Target, a TetR/AcrR family transcriptional regulator from Schaedlerella: MAGVGRTSFYRNYKEKEDIVKAYVERLFQDWVNKYKETPDLPAREVVWIVFSHFEAHRDFYTLLNERGLVYLLKDIILNLCGFNPEQEMRAAYSSAYVAFFLYGWIEVWFRRGMKDTAEELIAYLPQ

Starting binder, a nanobody numbered sequentially along its chain: DVQLVESGGGSVQAGGSLRLSCAASGKTSSIFSMGWFRQAPGKEREGVAAGHRLFGITYYADSVKGRFTVSLDNAENTVYLQMNSLKPEDTALYYCAAGNNLGVVGLDPKDYAYWGQGTQVTVSS

A model of the two together, with the target as the first chain:
């Protein structure tokens, strides 16, 4: 018990974070798969798929936000945008640019109580 | 799948201009970036210019900055390359490319999943 408790605490905490990440990644993948057969979706509407995912799972993401776990979305959104640390700088930082644009909007959305709709958010996308 | 068709290539005197076009068709909802590459005989394919379809991210090779402009028309699923002040060194087969990662734009061929057949640009002195 002694000595194992501190090491076990950090390992258990990391395992819980990984479980939450895997669940969120699965929710995202299931959502994206619903729309992958839409052949003529404009590029702007692909970003809508991302926002509509959060809107459709509002209760879960509200709980995640209340528990201070929104930071876990950063890696998920980076991966969604195609980030790979071995990329050439242009690709690495363009993927980060897009990913943190999306993350920042989602963060603001949570702070606004998710009262805005996905459709309203898309209307504000730069064109 | 995605099909890319280039047009606008041809022959021009040094100092002249050409405008390349590339139209995408098929599952274009999976395309988030488009760009131009070129390959001269005996040389490796190199990135020329590329941009993101949704965000204001564009990149240019140092050799073409200030002379070439890439632009994207999302309504027509088309990317353009306006080439001004052309030099004999710009002579190459120009390829259109499209990327399927939501955030990736670059000048590396590995950044792109789809490729056109190419259009020849010849600049004579």
């Amino acid at each position: 018990m002694a000595g194992v408790g501190r090491t076990s605490f950090y390992r258990n905490y990391k395992e819980k974070e990984d479980i939450v990440k895997a669940y969120v990644e699965r929710l995202f993948q299931d959502w994206v798969n619903k729309y992958k057969e839409t052949p003529d979706l404009p590029a702007r509407e692909v970003v809508w798929i991302v926002f509509s995912h959060f809107e459709a799972h509002r209760d879960f993401y509200t709980l995640l936000n209340e528990r201070g776990l929104v930071y876990l979305l950063k890696d998920i959104i980076l991966n969604l945008c195609g980030f790979n640390p071995e990329q050439e700088m242009r690709a690495a930082y363009s993927s980060a640019y897009v990913a943190f644009f999306l993350y920042g909007w989602i963060e603001v959305w949570f702070r606004r109580g998710m009262k805005d709709t996905a459709e309203e958010l898309i209307a504000y996308l730069p064109q | 799948d995605v099909q890319l068709v280039e047009s606008g290539g041809g022959s021009v005197q040094a100092g002249g201009s050409l405008r390349l076009s590339c139209a995408a068709s098929g599952k274009t909802s999976s395309i988030f970036s488009m760009g131009w590459f070129r390959q001269a005989p005996g040389k490796e394919r190199e990135g020329v210019a590329a941009g993101h379809r949704l965000f204001g991210i564009t990149y240019y090779a140092d050799s073409v900055k200030g002379r070439f402009t890439v632009s994207l028309d999302n309504a027509e699923n088309t990317v353009y390359l306006q080439m001004n002040s052309l030099k004999p060194e710009d002579t190459a087969l120009y390829y259109c490319a499209a990327g399927n990662n939501l955030g990736v734009v670059g000048l590396d061929p590995k950044d792109y999943a789809y490729w056109g057949q190419g259009t020849q640009v010849t600049v004579s002195s």

The site spans helical target residues, including V46, L80, C81 and the stretch from R90 to F101, along with neighboring loops. The binder meets it with all three CDR loops. Every structure and binding outcome here is computed rather than measured. Each mutant is compared with the parent, the best design so far.

What happens with L54I and L107F together? The binder's L54, in CDR2, only grazes target V47 and P126, while L107, in CDR3, rests on target R90. The pair is predicted to stabilize the complex and becomes the parent. I54 packs against target A43 and V47, and binder R53 also reaches A43. F107 keeps R90 and adds a backbone hydrogen bond to target E88. Either replacement could account for the gain.

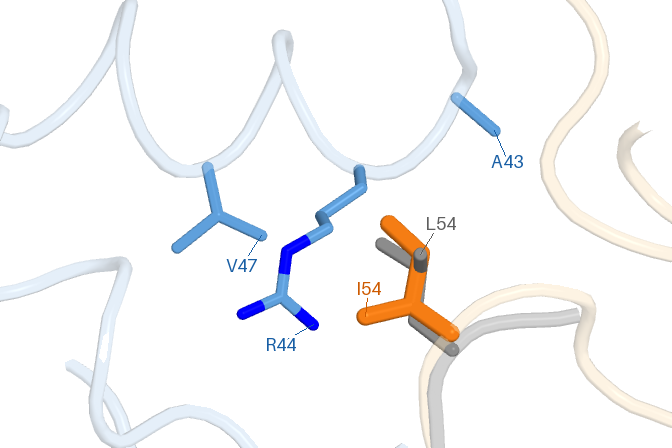
L54I beside target A43, R44 and V47, with the old side chain gray, the new one orange and the target blue. Only one of the repeated predictions is pictured each time, with dashes for its possible hydrogen bonds; the text goes by what most predictions agree on, which may be fewer bonds.

How do G103R and V104I fare in CDR3? G103 hydrogen-bonds through its backbone to target C81, S94 and S95, and V104 lies against target G82 and A91. The predicted effect is strongly negative, and no reliable pose emerges. Such close backbone contact may leave no room for arginine, though isoleucine could contribute.

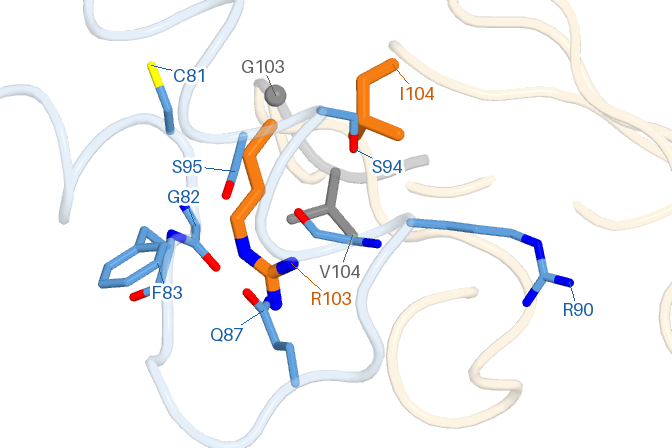
G103R and V104I overlaid on the parent's pose, near target C81, G82, A91 and S94.

What about S29R with F55E? S29, in CDR1, bonds to the backbone of target T38 and touches L41. F55, in CDR2, sits on target Y97, V98 and F101. This mutant is computed to be highly unfavorable and cannot be placed with confidence. Burying a charge in that hydrophobic patch is a plausible cause, but the arginine's role is unresolved.

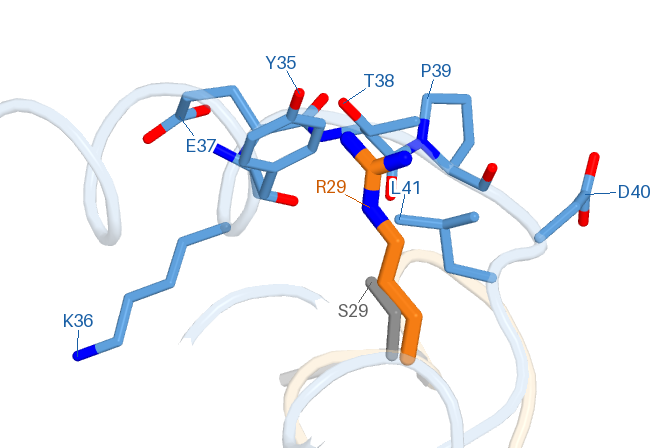
S29R overlaid on the parent's pose, near target Y35, T38 and L41.

What does I54M do, given that I54 contacts target A43 and V47? The predicted effect is positive, and the replacement is carried forward. M54 now lies on target R44 and V46. Binder R53 loses A43, but binder S29, S30 and F32 pick up target Y35, K36 and I49, respectively. The flexible, unbranched side chain may let CDR1 settle closer.

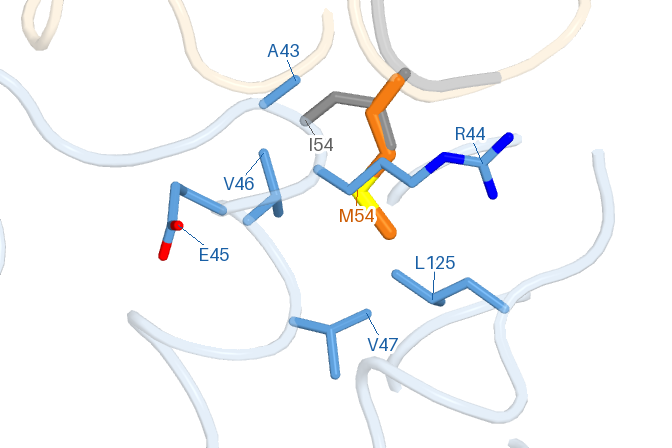
I54M among target A43, R44, V46 and V47.

How does the complex respond to S29N and M54Q? S29 touches target Y35 and bonds to the backbone of K36 and T38, while M54 rests on R44 and V46. The combination is computed to be favorable and becomes the parent. N29 hydrogen-bonds to Y35 and the L41 backbone. Q54 bonds to the backbone of R44 and V46 while packing on E45 and V46, and binder K27 reaches target E37. Amides can both donate and accept hydrogen bonds, which probably suits this exposed backbone.

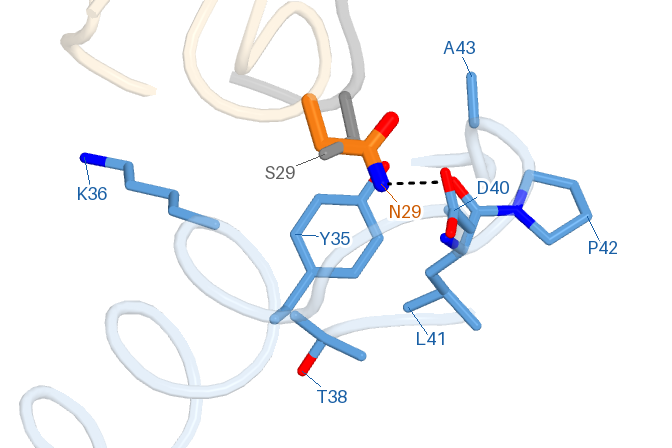
S29N near target Y35, K36, T38 and L41.

What follows from N100W and V104L in CDR3? N100 makes a backbone hydrogen bond to target K36, and V104 contacts G82 and A91. The mutant is predicted to destabilize the complex greatly. Yet those contacts survive, L104 adds a backbone bond to target C81, and only binder K27's packing on E37 disappears. The contacts do not explain so large a drop.

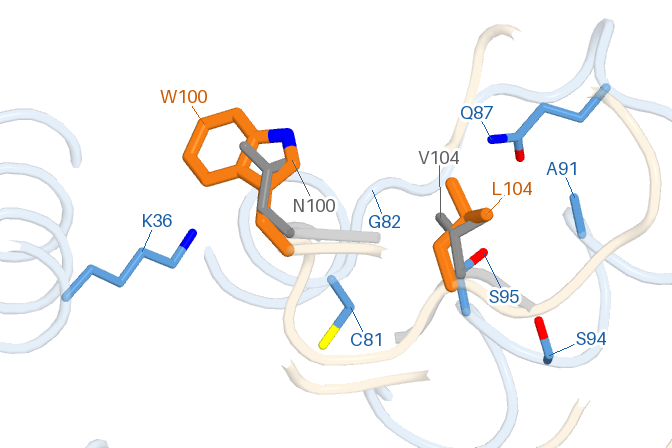
N100W and V104L with target K36, C81, G82 and A91.

Where do F55W and G103Q lead? F55 covers target V46, Y97, V98 and F101, and G103 bonds to C81, S94 and S95. The predicted effect is severely negative, with no trustworthy pose. Both replacements add bulk where the fit looks close, so either might cause crowding.

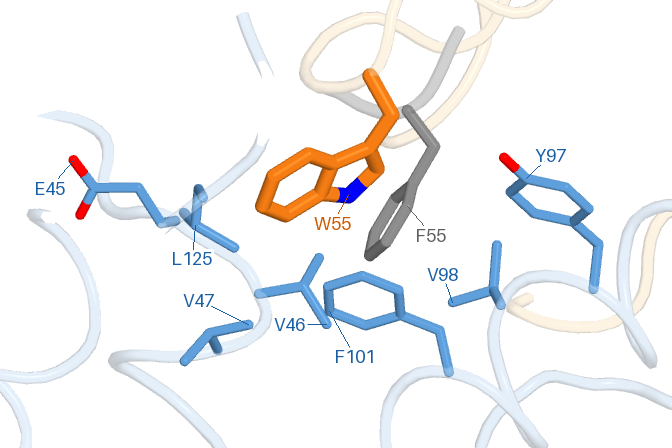
F55W overlaid on the parent's pose, near target V46, Y97, V98 and F101.

What comes of pairing Q54L with V105F? Q54 bonds to the backbone of target R44 and V46. V105, in CDR3, makes backbone hydrogen bonds to target A91 and S94 and packs on S94. The pair is computed to be very unfavorable, leaving the binding pose uncertain. Leucine cannot make glutamine's side-chain bonds, and phenylalanine may be too large to lie against the helix.

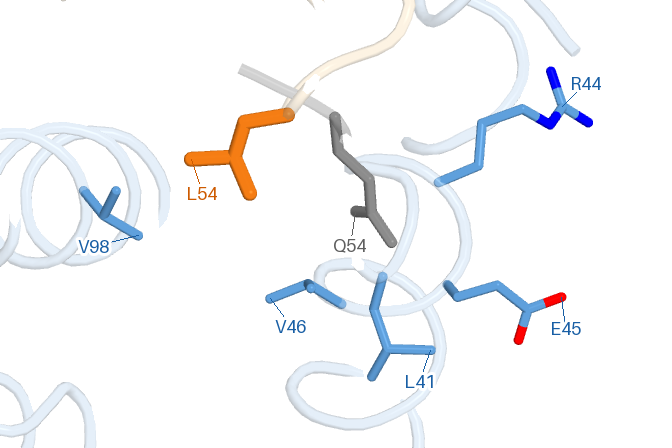
Q54L near target R44, E45 and V46.

What is the effect of S30E and I57M? S30, in CDR1, touches target K36, and I57, in CDR2, lies on target S94 and Y97. Together they are predicted to destabilize the complex. Both positions keep those partners, but E30 brings a negative charge close to target E37. Binder N29 gains K36 while F32 loses it, and binder Y59 gives up its bond to the R90 backbone. Repulsion may contribute, although methionine could too.

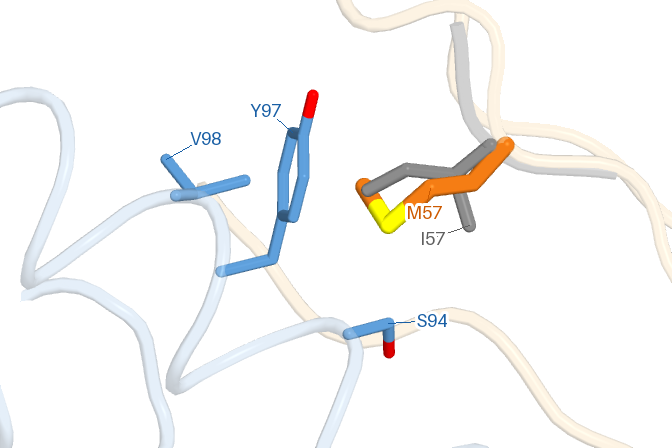
I57M beside target S94, Y97 and V98.

And Q54L alone, at the residue that bonds to the backbone of target R44 and V46? It is computed to be unfavorable. L54 packs on R44, E45 and V46 without those hydrogen bonds, suggesting that they add something packing cannot supply. The drop is smaller than with V105F included, which implicates that phenylalanine as well.

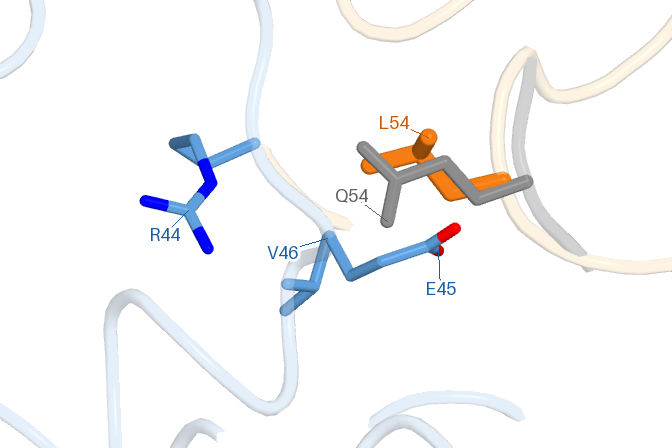
Q54L against target R44, E45 and V46.

How does L102T play out, where CDR3's leucine nestles against target V32, L80 and C81? This single replacement is predicted to destabilize the complex sharply, and no dependable pose is found. Threonine is shorter and more polar, so it probably leaves this hydrophobic patch poorly covered.

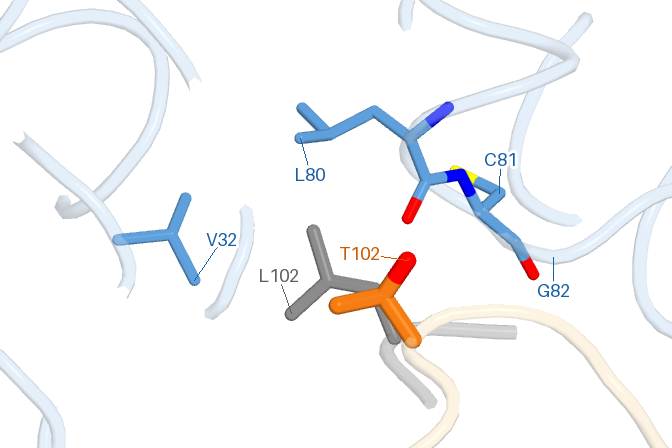
L102T overlaid on the parent's pose, near target V32, L80 and C81.

What does V104N make of valine's spot against target G82 and A91? The predicted effect is about neutral, so the parent stays. N104 bonds to the backbone of C81 and G82 and packs on A91 and S95. Binder N101 and L102 gain contacts with C81 and L80, but L102 loses V32, F32 loses K36 and G103 loses its bond to S94. Gains and losses appear to cancel.

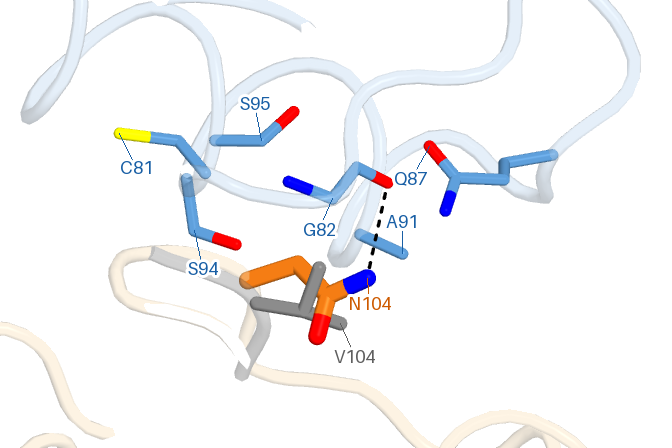
V104N among target C81, G82, A91 and S95.

What happens when F32K joins F107V? F32, in CDR1, packs on target K36, V46 and I49, while F107 contacts E88 and R90. The mutant is computed to be strongly unfavorable. K32 bonds to Y35 and touches A43 instead, and V107 packs on E88 and R90 without the backbone bond. Binder Q54 gains A43, but K27 loses E37 and N29 stops packing on Y35. Uncovering V46 and I49 is a likely cost, though neither replacement is isolated.

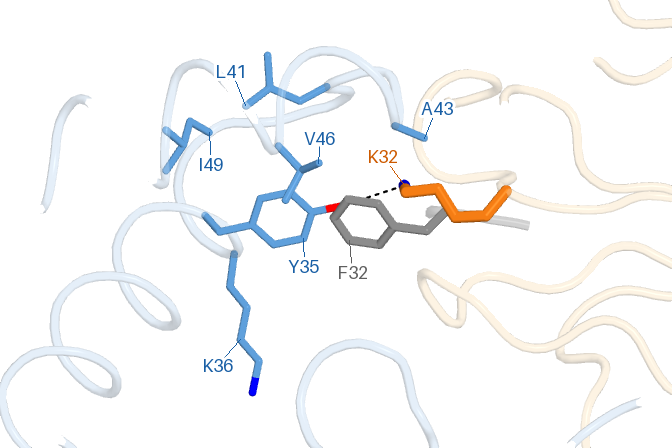
F32K near target Y35, K36, A43, V46 and I49.

What about F107L, which returns leucine to the position touching target E88 and R90? Predicted stability is essentially unchanged, and the parent is kept. L107 holds R90 but drops the bond to E88. That bond therefore seems dispensable, hinting that L54I mattered more in the first mutant.

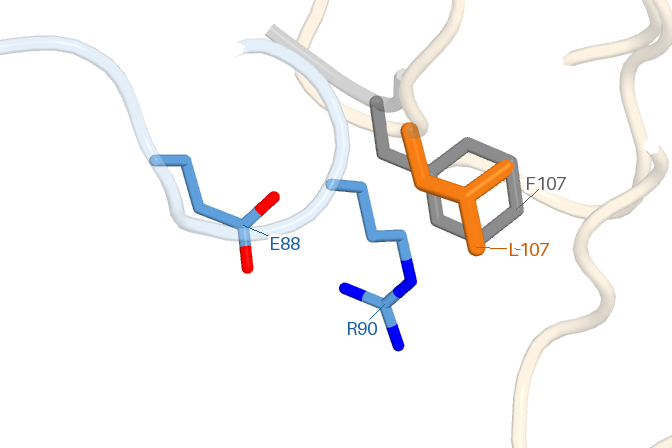
F107L beside target E88 and R90.

How does K27Y compare, given that CDR1's lysine packs on target E37 and forms a salt bridge with it? It is computed to make little difference and is not carried forward. Y27 retains the packing without the charge pair, so the salt bridge may be worth little, or the ring may compensate.

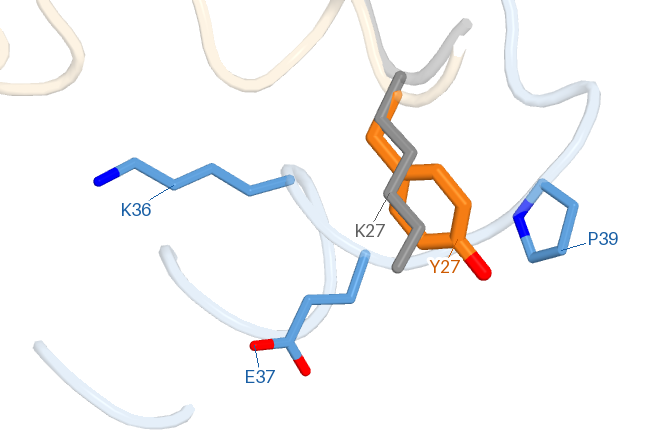
K27Y near target K36, E37 and P39.

The best design overall carries S29N, L54Q and L107F. It has a confidently modelled interface and is predicted to form a far more stable complex than the starting binder.

Final sequence: DVQLVESGGGSVQAGGSLRLSCAASGKTNSIFSMGWFRQAPGKEREGVAAGHRQFGITYYADSVKGRFTVSLDNAENTVYLQMNSLKPEDTALYYCAAGNNLGVVGFDPKDYAYWGQGTQVTVSS

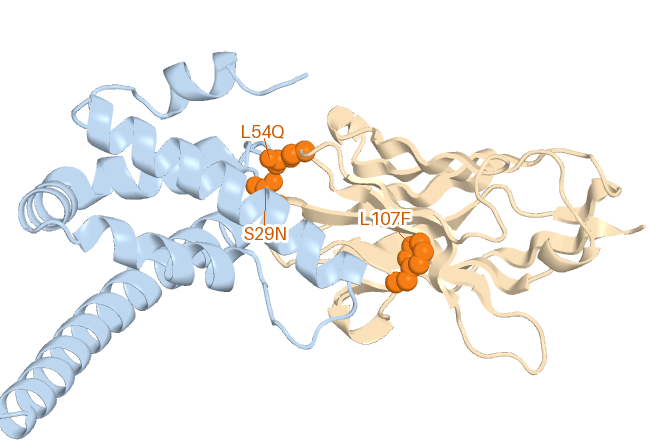
The final complex, with the target pale blue, the binder pale orange and side chains that differ from the start as orange spheres.

For this target, the predictions favor hydrophobic side chains on the nonpolar patches. The clearest case is binder L102 on target V32, L80 and C81. Paired replacements also point to binder F55 on target Y97, V98 and F101, and to binder F32 on target V46 and I49. They likewise support keeping binder G103 and V105 compact, where CDR3's backbone bonds to the target.

Along exposed target backbone, the predictions favor amides: glutamine at binder position 54 and, less certainly, asparagine at 29. Other binder positions allow some choice, with lysine or tyrosine at 27, valine or asparagine at 104, and phenylalanine or leucine at 107. The modelled results argue against a small polar residue at 102 and, more tentatively, against charges at 32 or 55, bulk at 103 or 105, and an acidic residue beside target E37.